User: What chemical problem does this site on the Tudor domain of Aedes aegypti spindle-E, a probable ATP-dependent RNA helicase, pose for an antibody Fv?

Target: QFAVGQMVAAPLEEGSDRYARAVLKNYKNIRSTGDVMWTVFFLDYGHSSVLGQSAFRKLDGPLAYM

Starting Fv: VH: QVQLVQSGAEVKKPGASVKVSCKAFGYTFTDSAIHWVRQAPGQGLEWVGWINTDSGDTNYAQKFQGRVTMTRDTSISTAYMELSRLRSDDTAVYYCAREKRGTAYFDIWGQGTMVTVSS VL: DIQMTQSPSSVSASVGDRVTIACRASESDFLLVNWYQQRPGKAPQLLIYAVSRLYSGVPSRFSGSGSGTDFTLTINSLQPEDFATYYCQQGGEDPATFGGGTKLEIK

The two are predicted to dock like this:
């Protein structure tokens, strides 16, 4: 279960295999597909994106220590 | 290639029913919802409803409640929309559109099915 | 239900012009606004999603912006293929409401 303010590893854009750490800012539940859409902020890049939470990964390795 | 292919045009009389099919190719059908959107001649886009292709859950716009039924057959990657008690103002092109999980947008649309209701 | 009020209903412009199309939502709670192009006799095609993100394969002369209840689609340097009807749409809420459309015609 994800919460506002939590840090996750997220793809830099939809469908990308390039991941970076991001802070979860806001969400909306999507009834049609059962996903949750999040506004995320990539702290190392200074910009936001909108992503489904099914794309998030746990923070590990280098991303956990940035 | 990812695509949605719809059944052919239909001509119906008032009071009849129509069932339009929408067959998916090139992607995992159950990782999505199928939305149905209609467009009367010369008019804008009107949302009819969605079906979650995995669970089979549906939700319909209020004006179609009681007249529309959306189903799917996962074995042939096909969604269906049936509209009953047809009226002349149901004359429209009916589109199916894919919403892939995690996107909240309609990226693949069928070619449309013209349904004409006339006496 | 979230209403999407689109303006203008039509616009006449020339190749090379810059056109801005507006869309206003009746509510402001975390809107996922998408923009579609529809050429005559064709199904709609996605241009912009999540307010400002360019869909894959869409020319960079298209851009989206907005916040709160006010959203815009901008087409810089119109090309002949851009003469079509444009729809905004809010995603993620049922019903998935569309704006009334903006027909972009050659002057």

Advisor: Its strands carry nonpolar I30, M37 and V50 among charged neighbours: basic K28 and R31, and acidic E14 and D35. A binder has to cover greasy surface while leaving polar groups a partner or access to water.

All structures and effects here come from computational prediction, not measurement. Binder residues carry H: or L: for the heavy or light chain, target residues have no prefix, and numbering is sequential along each chain.

User: H:N59 grazes R31, and framework residue L:Y49 grazes E14. Does H:N59E/L:Y49E retain, exceed or fall short of the starting binding?

Advisor: It is predicted to fall short. H:E59 forms a salt bridge with R31, but L:E49 puts negative charge beside E14. That repulsion may outweigh the new bridge, though neither edit is isolated.

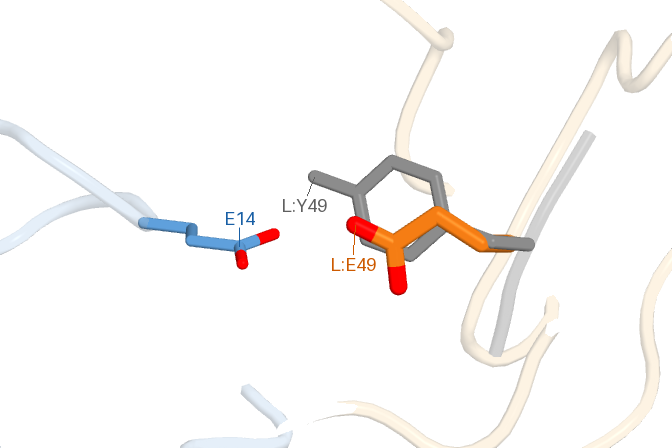
L:Y49E beside E14, with the old side chain gray, the new one orange and the target blue. The close-ups each come from a single predicted structure, whose polar contacts are dashed; the discussion ignores those that don't recur across predictions.

User: In CDR-L1, L:L32 rests against M37. Is L:L32F favourable or unfavourable for binding?

Advisor: Neither; it looks neutral in the prediction. The ring reaches K28, I30, M37 and V50, but H:Y105 loses its hydrogen bond to E14, perhaps offsetting the wider coverage.

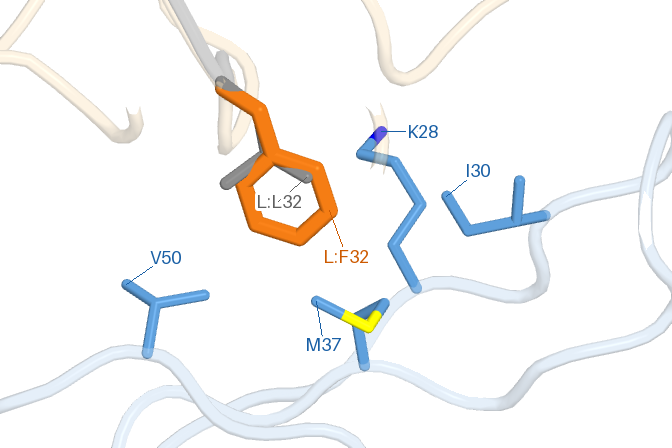
L:L32F with K28, I30, M37 and V50.

User: L:F30 lies against N26, Y27 and K28, with a backbone hydrogen bond to K28, while L:V51 has no lasting contact. How would you categorise L:F30G/L:V51T?

Advisor: Affinity-reducing, as modelled. L:G30 only brushes K28, and L:T51 stays off the target. Glycine may loosen CDR-L1 as well as removing the ring, though the threonine could also contribute.

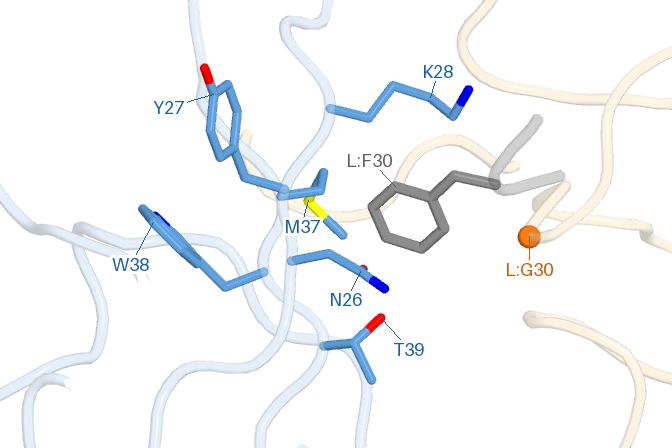
L:F30G with N26, Y27, K28 and their neighbours.

User: In CDR-L3, L:G92 skims K28, N29 and I30, and L:E93 forms a salt bridge with K28. Does L:G92H/L:E93D match the binding of the parent sequence?

Advisor: It falls short in the prediction. L:H92 presses on K28 and L:D93 keeps the bridge, but the hydrogen bonds from L:F30 to K28 and H:Y105 to E14 disappear. Histidine may crowd the space around the lysine.

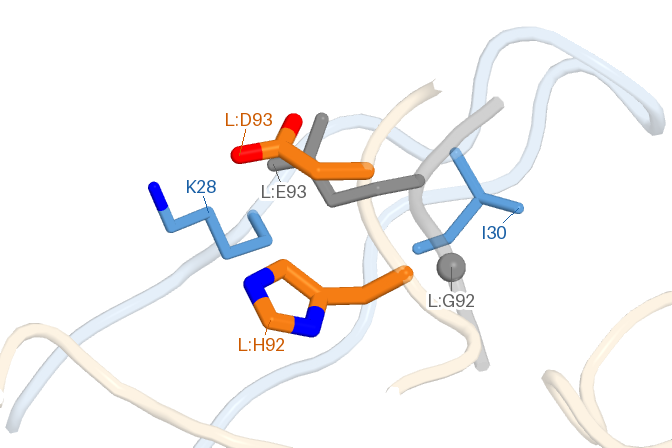
L:G92H/L:E93D with K28 and I30.

User: Is L:E93D alone, shortening that partner of K28, favourable or unfavourable?

Advisor: Neither; its computed effect is neutral. Aspartate still pairs with K28 and also lies against it, so either acid seems to serve. This points to histidine, alone or in combination, as the previous variant's problem.

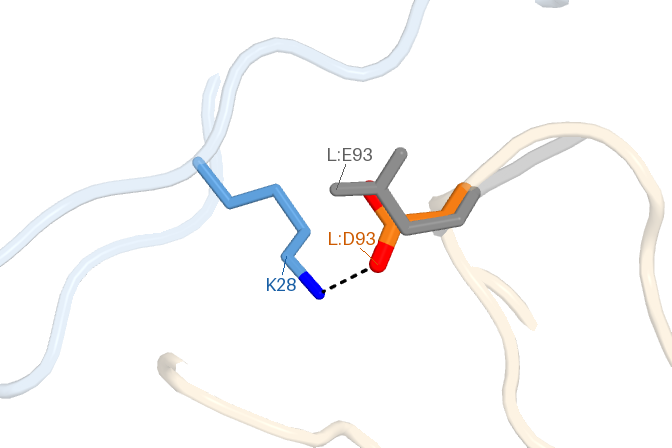
L:E93D beside K28.

User: In CDR-H3, H:E99 hydrogen-bonds to S32 and touches T33. Categorise H:E99N/L:F30P, which also takes the ring off N26, Y27 and K28.

Advisor: Predicted affinity-neutral. H:N99 keeps the S32 bond, which apparently needs no charge. L:P30 scarcely meets K28, so the ring looks dispensable here; proline may hold the loop in a way that glycine cannot.

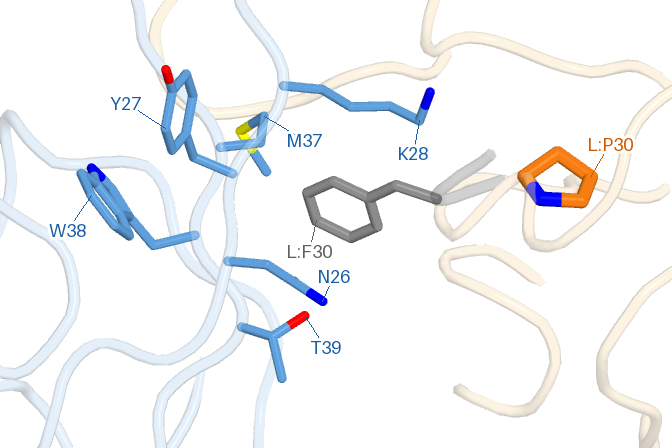
L:F30P with N26, Y27, K28 and their neighbours.

User: L:D29 hydrogen-bonds to K28 through its backbone. Does L:D29I retain, exceed or fall short of the parent sequence's binding?

Advisor: It is expected to retain it. L:I29 has no persistent contact, but L:F30 gains W38 and L:R53 bonds to the L12 backbone. Such small adjustments may balance the loss.

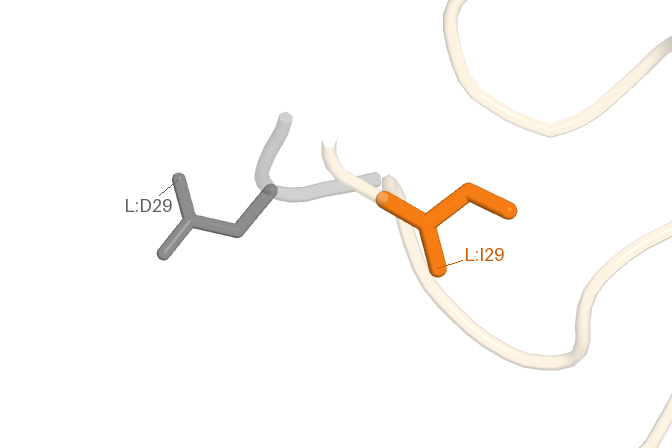
L:D29I, with the old binder laid onto the new pose.

User: H:A104 in CDR-H3 sits on M37. Is H:A104L/L:D29H, again replacing that backbone partner of K28, favourable or unfavourable?

Advisor: Strongly unfavourable, by prediction. H:L104 reaches I30 and M37, while L:L32 loses M37 and L:H29 merely grazes N26. The larger side chain may displace the light chain from the methionine, but the two edits' effects cannot be separated.

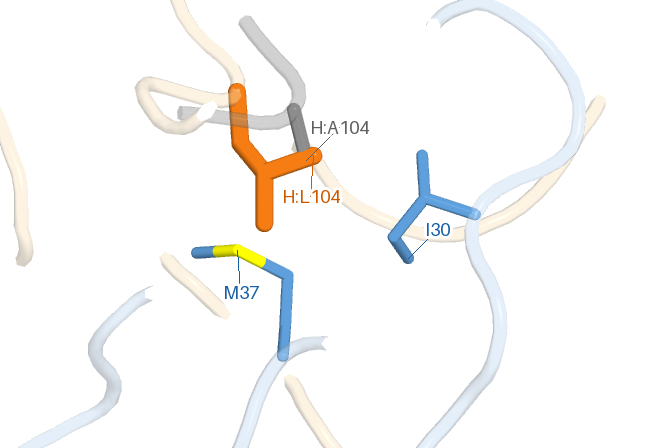
H:A104L with I30 and M37.

User: The backbone of H:G102 hydrogen-bonds to D35. Is H:G102K affinity-enhancing, affinity-reducing or affinity-neutral?

Advisor: Affinity-neutral, as computed. Lysine keeps that bond and adds a salt bridge to E14 and a hydrogen bond to S54. However, H:Y105 loses its bond to E14, so the glutamate may simply be trading partners.

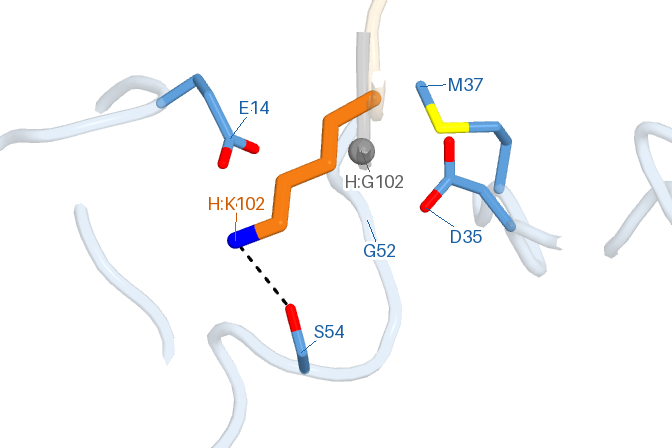
H:G102K with E14, D35, S54 and nearby residues.

User: H:E99 meets S32 and T33, and L:E93 pairs with K28. How does H:E99L/L:E93D compare with the parent sequence?

Advisor: It slightly exceeds its predicted binding and becomes the parent sequence. H:L99 settles against I30. L:D93 turns to I30, R31 and S32, hydrogen-bonding to the R31 and S32 backbone and the serine side chain, while H:H35 also bonds to S32. Since L:E93D alone is neutral, leucine probably matters, by supplying nonpolar contact or letting the aspartate approach this loop.

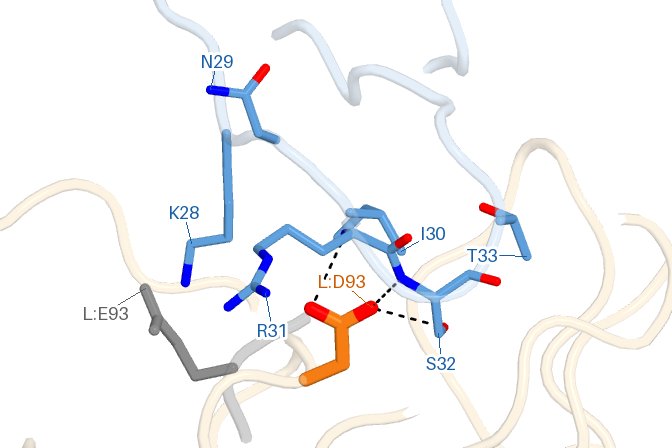
L:E93D with the target stretch from K28 to T33.

User: With H:L99 now against I30, is H:L99R favourable or unfavourable?

Advisor: Strongly unfavourable in the prediction. No reliable pose emerges, so there are no new contacts to interpret. A long, positively charged side chain plausibly fits poorly beside I30.

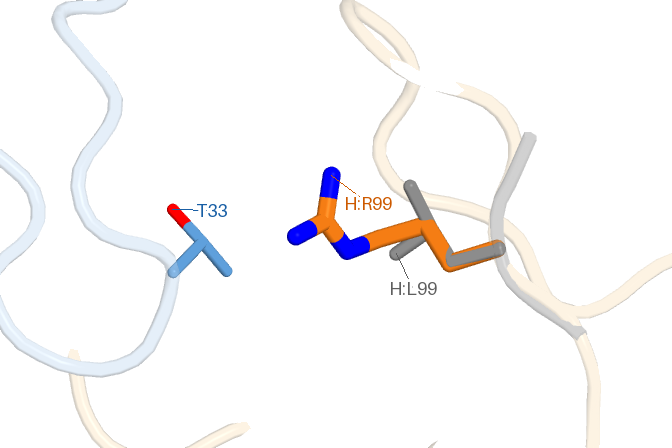
H:L99R near T33, with the old binder laid onto the new pose.

User: L:F30 now covers N26, Y27, K28 and T39, and L:D93 engages I30 through S32. Categorise L:F30P/L:D93E.

Advisor: Affinity-neutral, as modelled. L:P30 only brushes K28, and L:E93 returns to the K28 salt bridge. New contacts from L:D29 and L:L31 to N26, and from H:A104 to I30, may compensate for those lost.

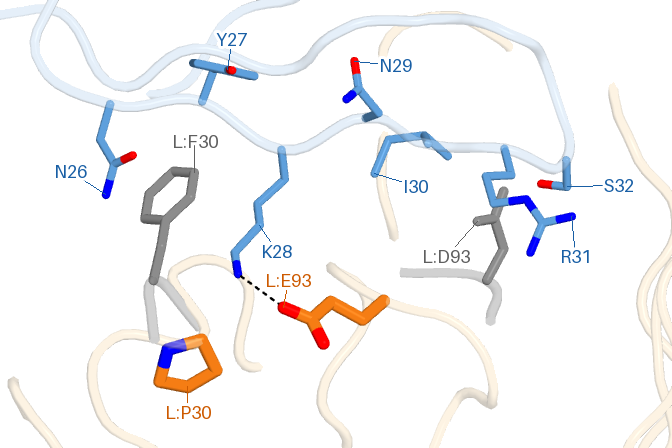
L:F30P/L:D93E with the target stretch from N26 to S32.

User: H:N59 skims R31, and H:L99 rests on I30. Does H:N59Q/H:L99T retain, exceed or fall short of the parent sequence's binding?

Advisor: It is predicted to fall far short. H:Q59 still skims R31, whereas H:T99 leaves I30 and hardly reaches S32. The pose shifts, and H:A33 and H:H35 lose S32. Short, branched threonine may fail to support that arrangement, although it is not tested alone.

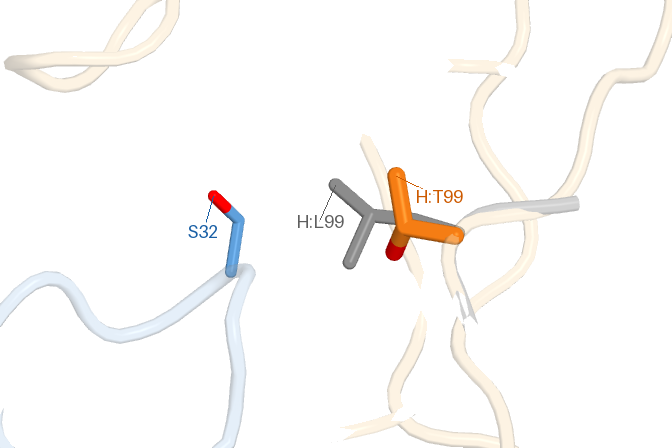
H:L99T near S32, with the old binder laid onto the new pose.

User: In this parent sequence, L:D29 has no stable contact and L:L32 touches M37 and V50. Is L:D29I/L:L32F favourable or unfavourable?

Advisor: Favourable by prediction, and both edits are carried forward. L:F32 spreads across Y27, K28, M37, T39 and V50, while L:I29 stays off the target. A broad ring plausibly suits this partly nonpolar strand surface. Each edit alone is neutral in the starting design, so the gain may need their combination or the edits adopted since.

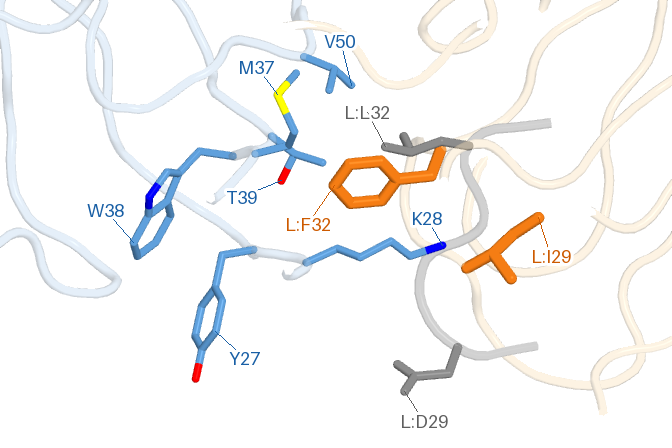
L:D29I/L:L32F with Y27, K28, M37, W38, T39 and V50.

User: H:Y105 in CDR-H3 hydrogen-bonds to E14, and L:F32 covers that strand surface. Where does H:Y105E/L:F32N fall for affinity?

Advisor: It is computed to be sharply affinity-reducing. H:E105 brings like charge close to E14, L:N32 keeps only M37, and H:L99 loses I30. Repulsion and lost packing could both contribute.

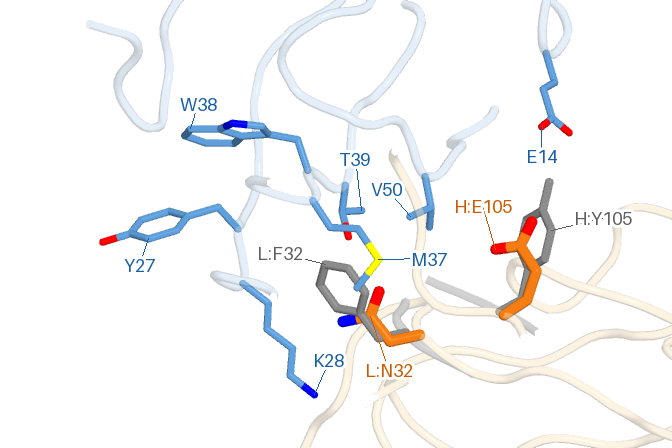
H:Y105E/L:F32N with E14, K28, M37, V50 and their neighbours.

User: L:F30 now lies only against N26, while L:D93 still engages I30 through S32. How does L:F30P/L:D93E compare with this parent sequence?

Advisor: Its predicted binding probably falls short. L:P30 touches N26 and K28, L:E93 pairs with K28 in place of the loop bonds, and L:R53 loses the L12 backbone. The same pair is neutral in the earlier background, so its cost may depend on the rest of CDR-L1.

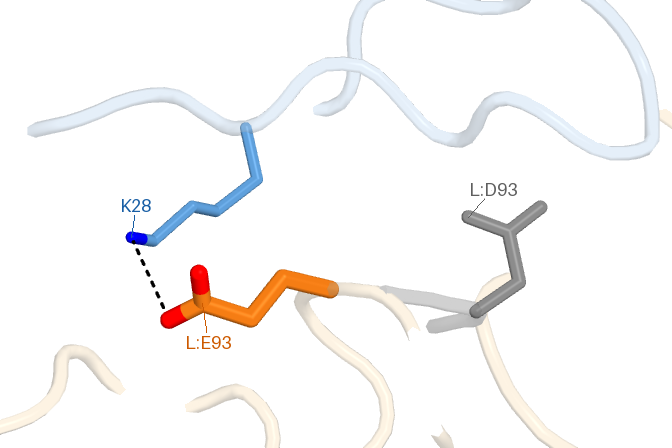
L:D93E near K28, with the old binder laid onto the new pose.

User: H:T53 in CDR-H2 makes no lasting target contact. Is H:T53S favourable or unfavourable?

Advisor: Favourable in the prediction, and it joins the parent sequence. Serine makes no lasting contact either, so the contacts do not explain the gain.

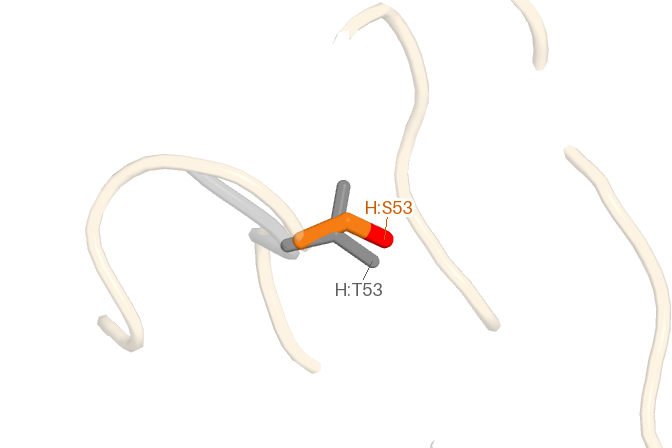
Close-up of H:T53S.

User: L:V51 in CDR-L2 is also off the target. Categorise L:V51A.

Advisor: Slightly affinity-enhancing, as modelled, and it is kept. The smaller alanine gains no target contact, leaving the reason unclear.

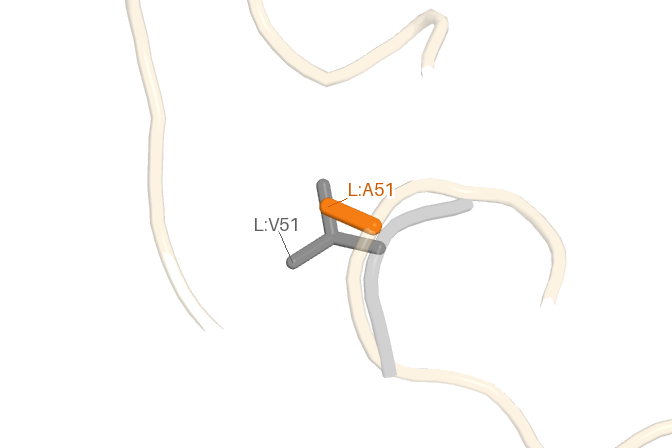
Close-up of L:V51A.

User: H:H35 touches and hydrogen-bonds to S32. L:R53 bonds to H47 and the L12 backbone and lies against S49. Does H:H35T/L:R53L retain, exceed or fall short of the parent sequence's binding?

Advisor: It is expected to retain it, and the parent sequence stays unchanged. H:T35 leaves the target, L:L53 keeps only S49, and H:T103 gains E14. The lost hydrogen bonds may be worth little more than the bonds to water that replace them.

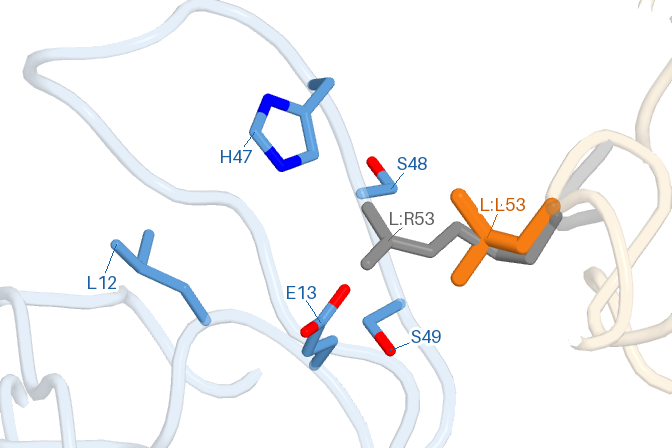
L:R53L with L12, E13, H47, S48 and S49.

User: Which design comes out best overall?

Advisor: The one carrying H:T53S/H:E99L/L:D29I/L:L32F/L:V51A/L:E93D. Its predicted binding is far better than that of the start, and its interface is modelled with confidence.

Final Fv: VH: QVQLVQSGAEVKKPGASVKVSCKAFGYTFTDSAIHWVRQAPGQGLEWVGWINSDSGDTNYAQKFQGRVTMTRDTSISTAYMELSRLRSDDTAVYYCARLKRGTAYFDIWGQGTMVTVSS VL: DIQMTQSPSSVSASVGDRVTIACRASESIFLFVNWYQQRPGKAPQLLIYAASRLYSGVPSRFSGSGSGTDFTLTINSLQPEDFATYYCQQGGDDPATFGGGTKLEIK

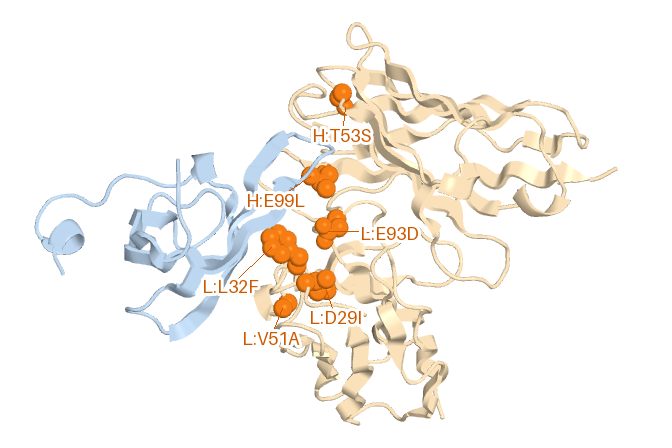
The whole final complex, with the target pale blue, the binder pale orange and side chains that differ from the start as orange spheres.

User: What does this target want from a binder?

Advisor: The predictions favour nonpolar cover for the strands: leucine at H:99 against I30, and phenylalanine at L:32 across K28, M37, T39 and V50, each adopted alongside a second edit. L:F30, L:L31 and L:A50 extend that cover.

Around it, H:A33, H:W50 and H:N52 hold the loop at R31 and S32, H:R101 and the H:G102 backbone meet D35, and H:Y105 offers E14 a hydrogen bond. An acid suits L:93, where aspartate bonds to the S32 loop in some models and pairs with K28 in the final one. Smaller side chains are favoured at H:53 and, slightly, at L:51, without any direct contact.

The predictions argue most directly against arginine at H:99. From paired edits, they also caution against acids near E14 at L:49 or H:105, threonine at H:99, asparagine at L:32, glycine at L:30, and added bulk at H:104 or L:92. An extra salt bridge or hydrogen bond does not by itself promise better predicted binding.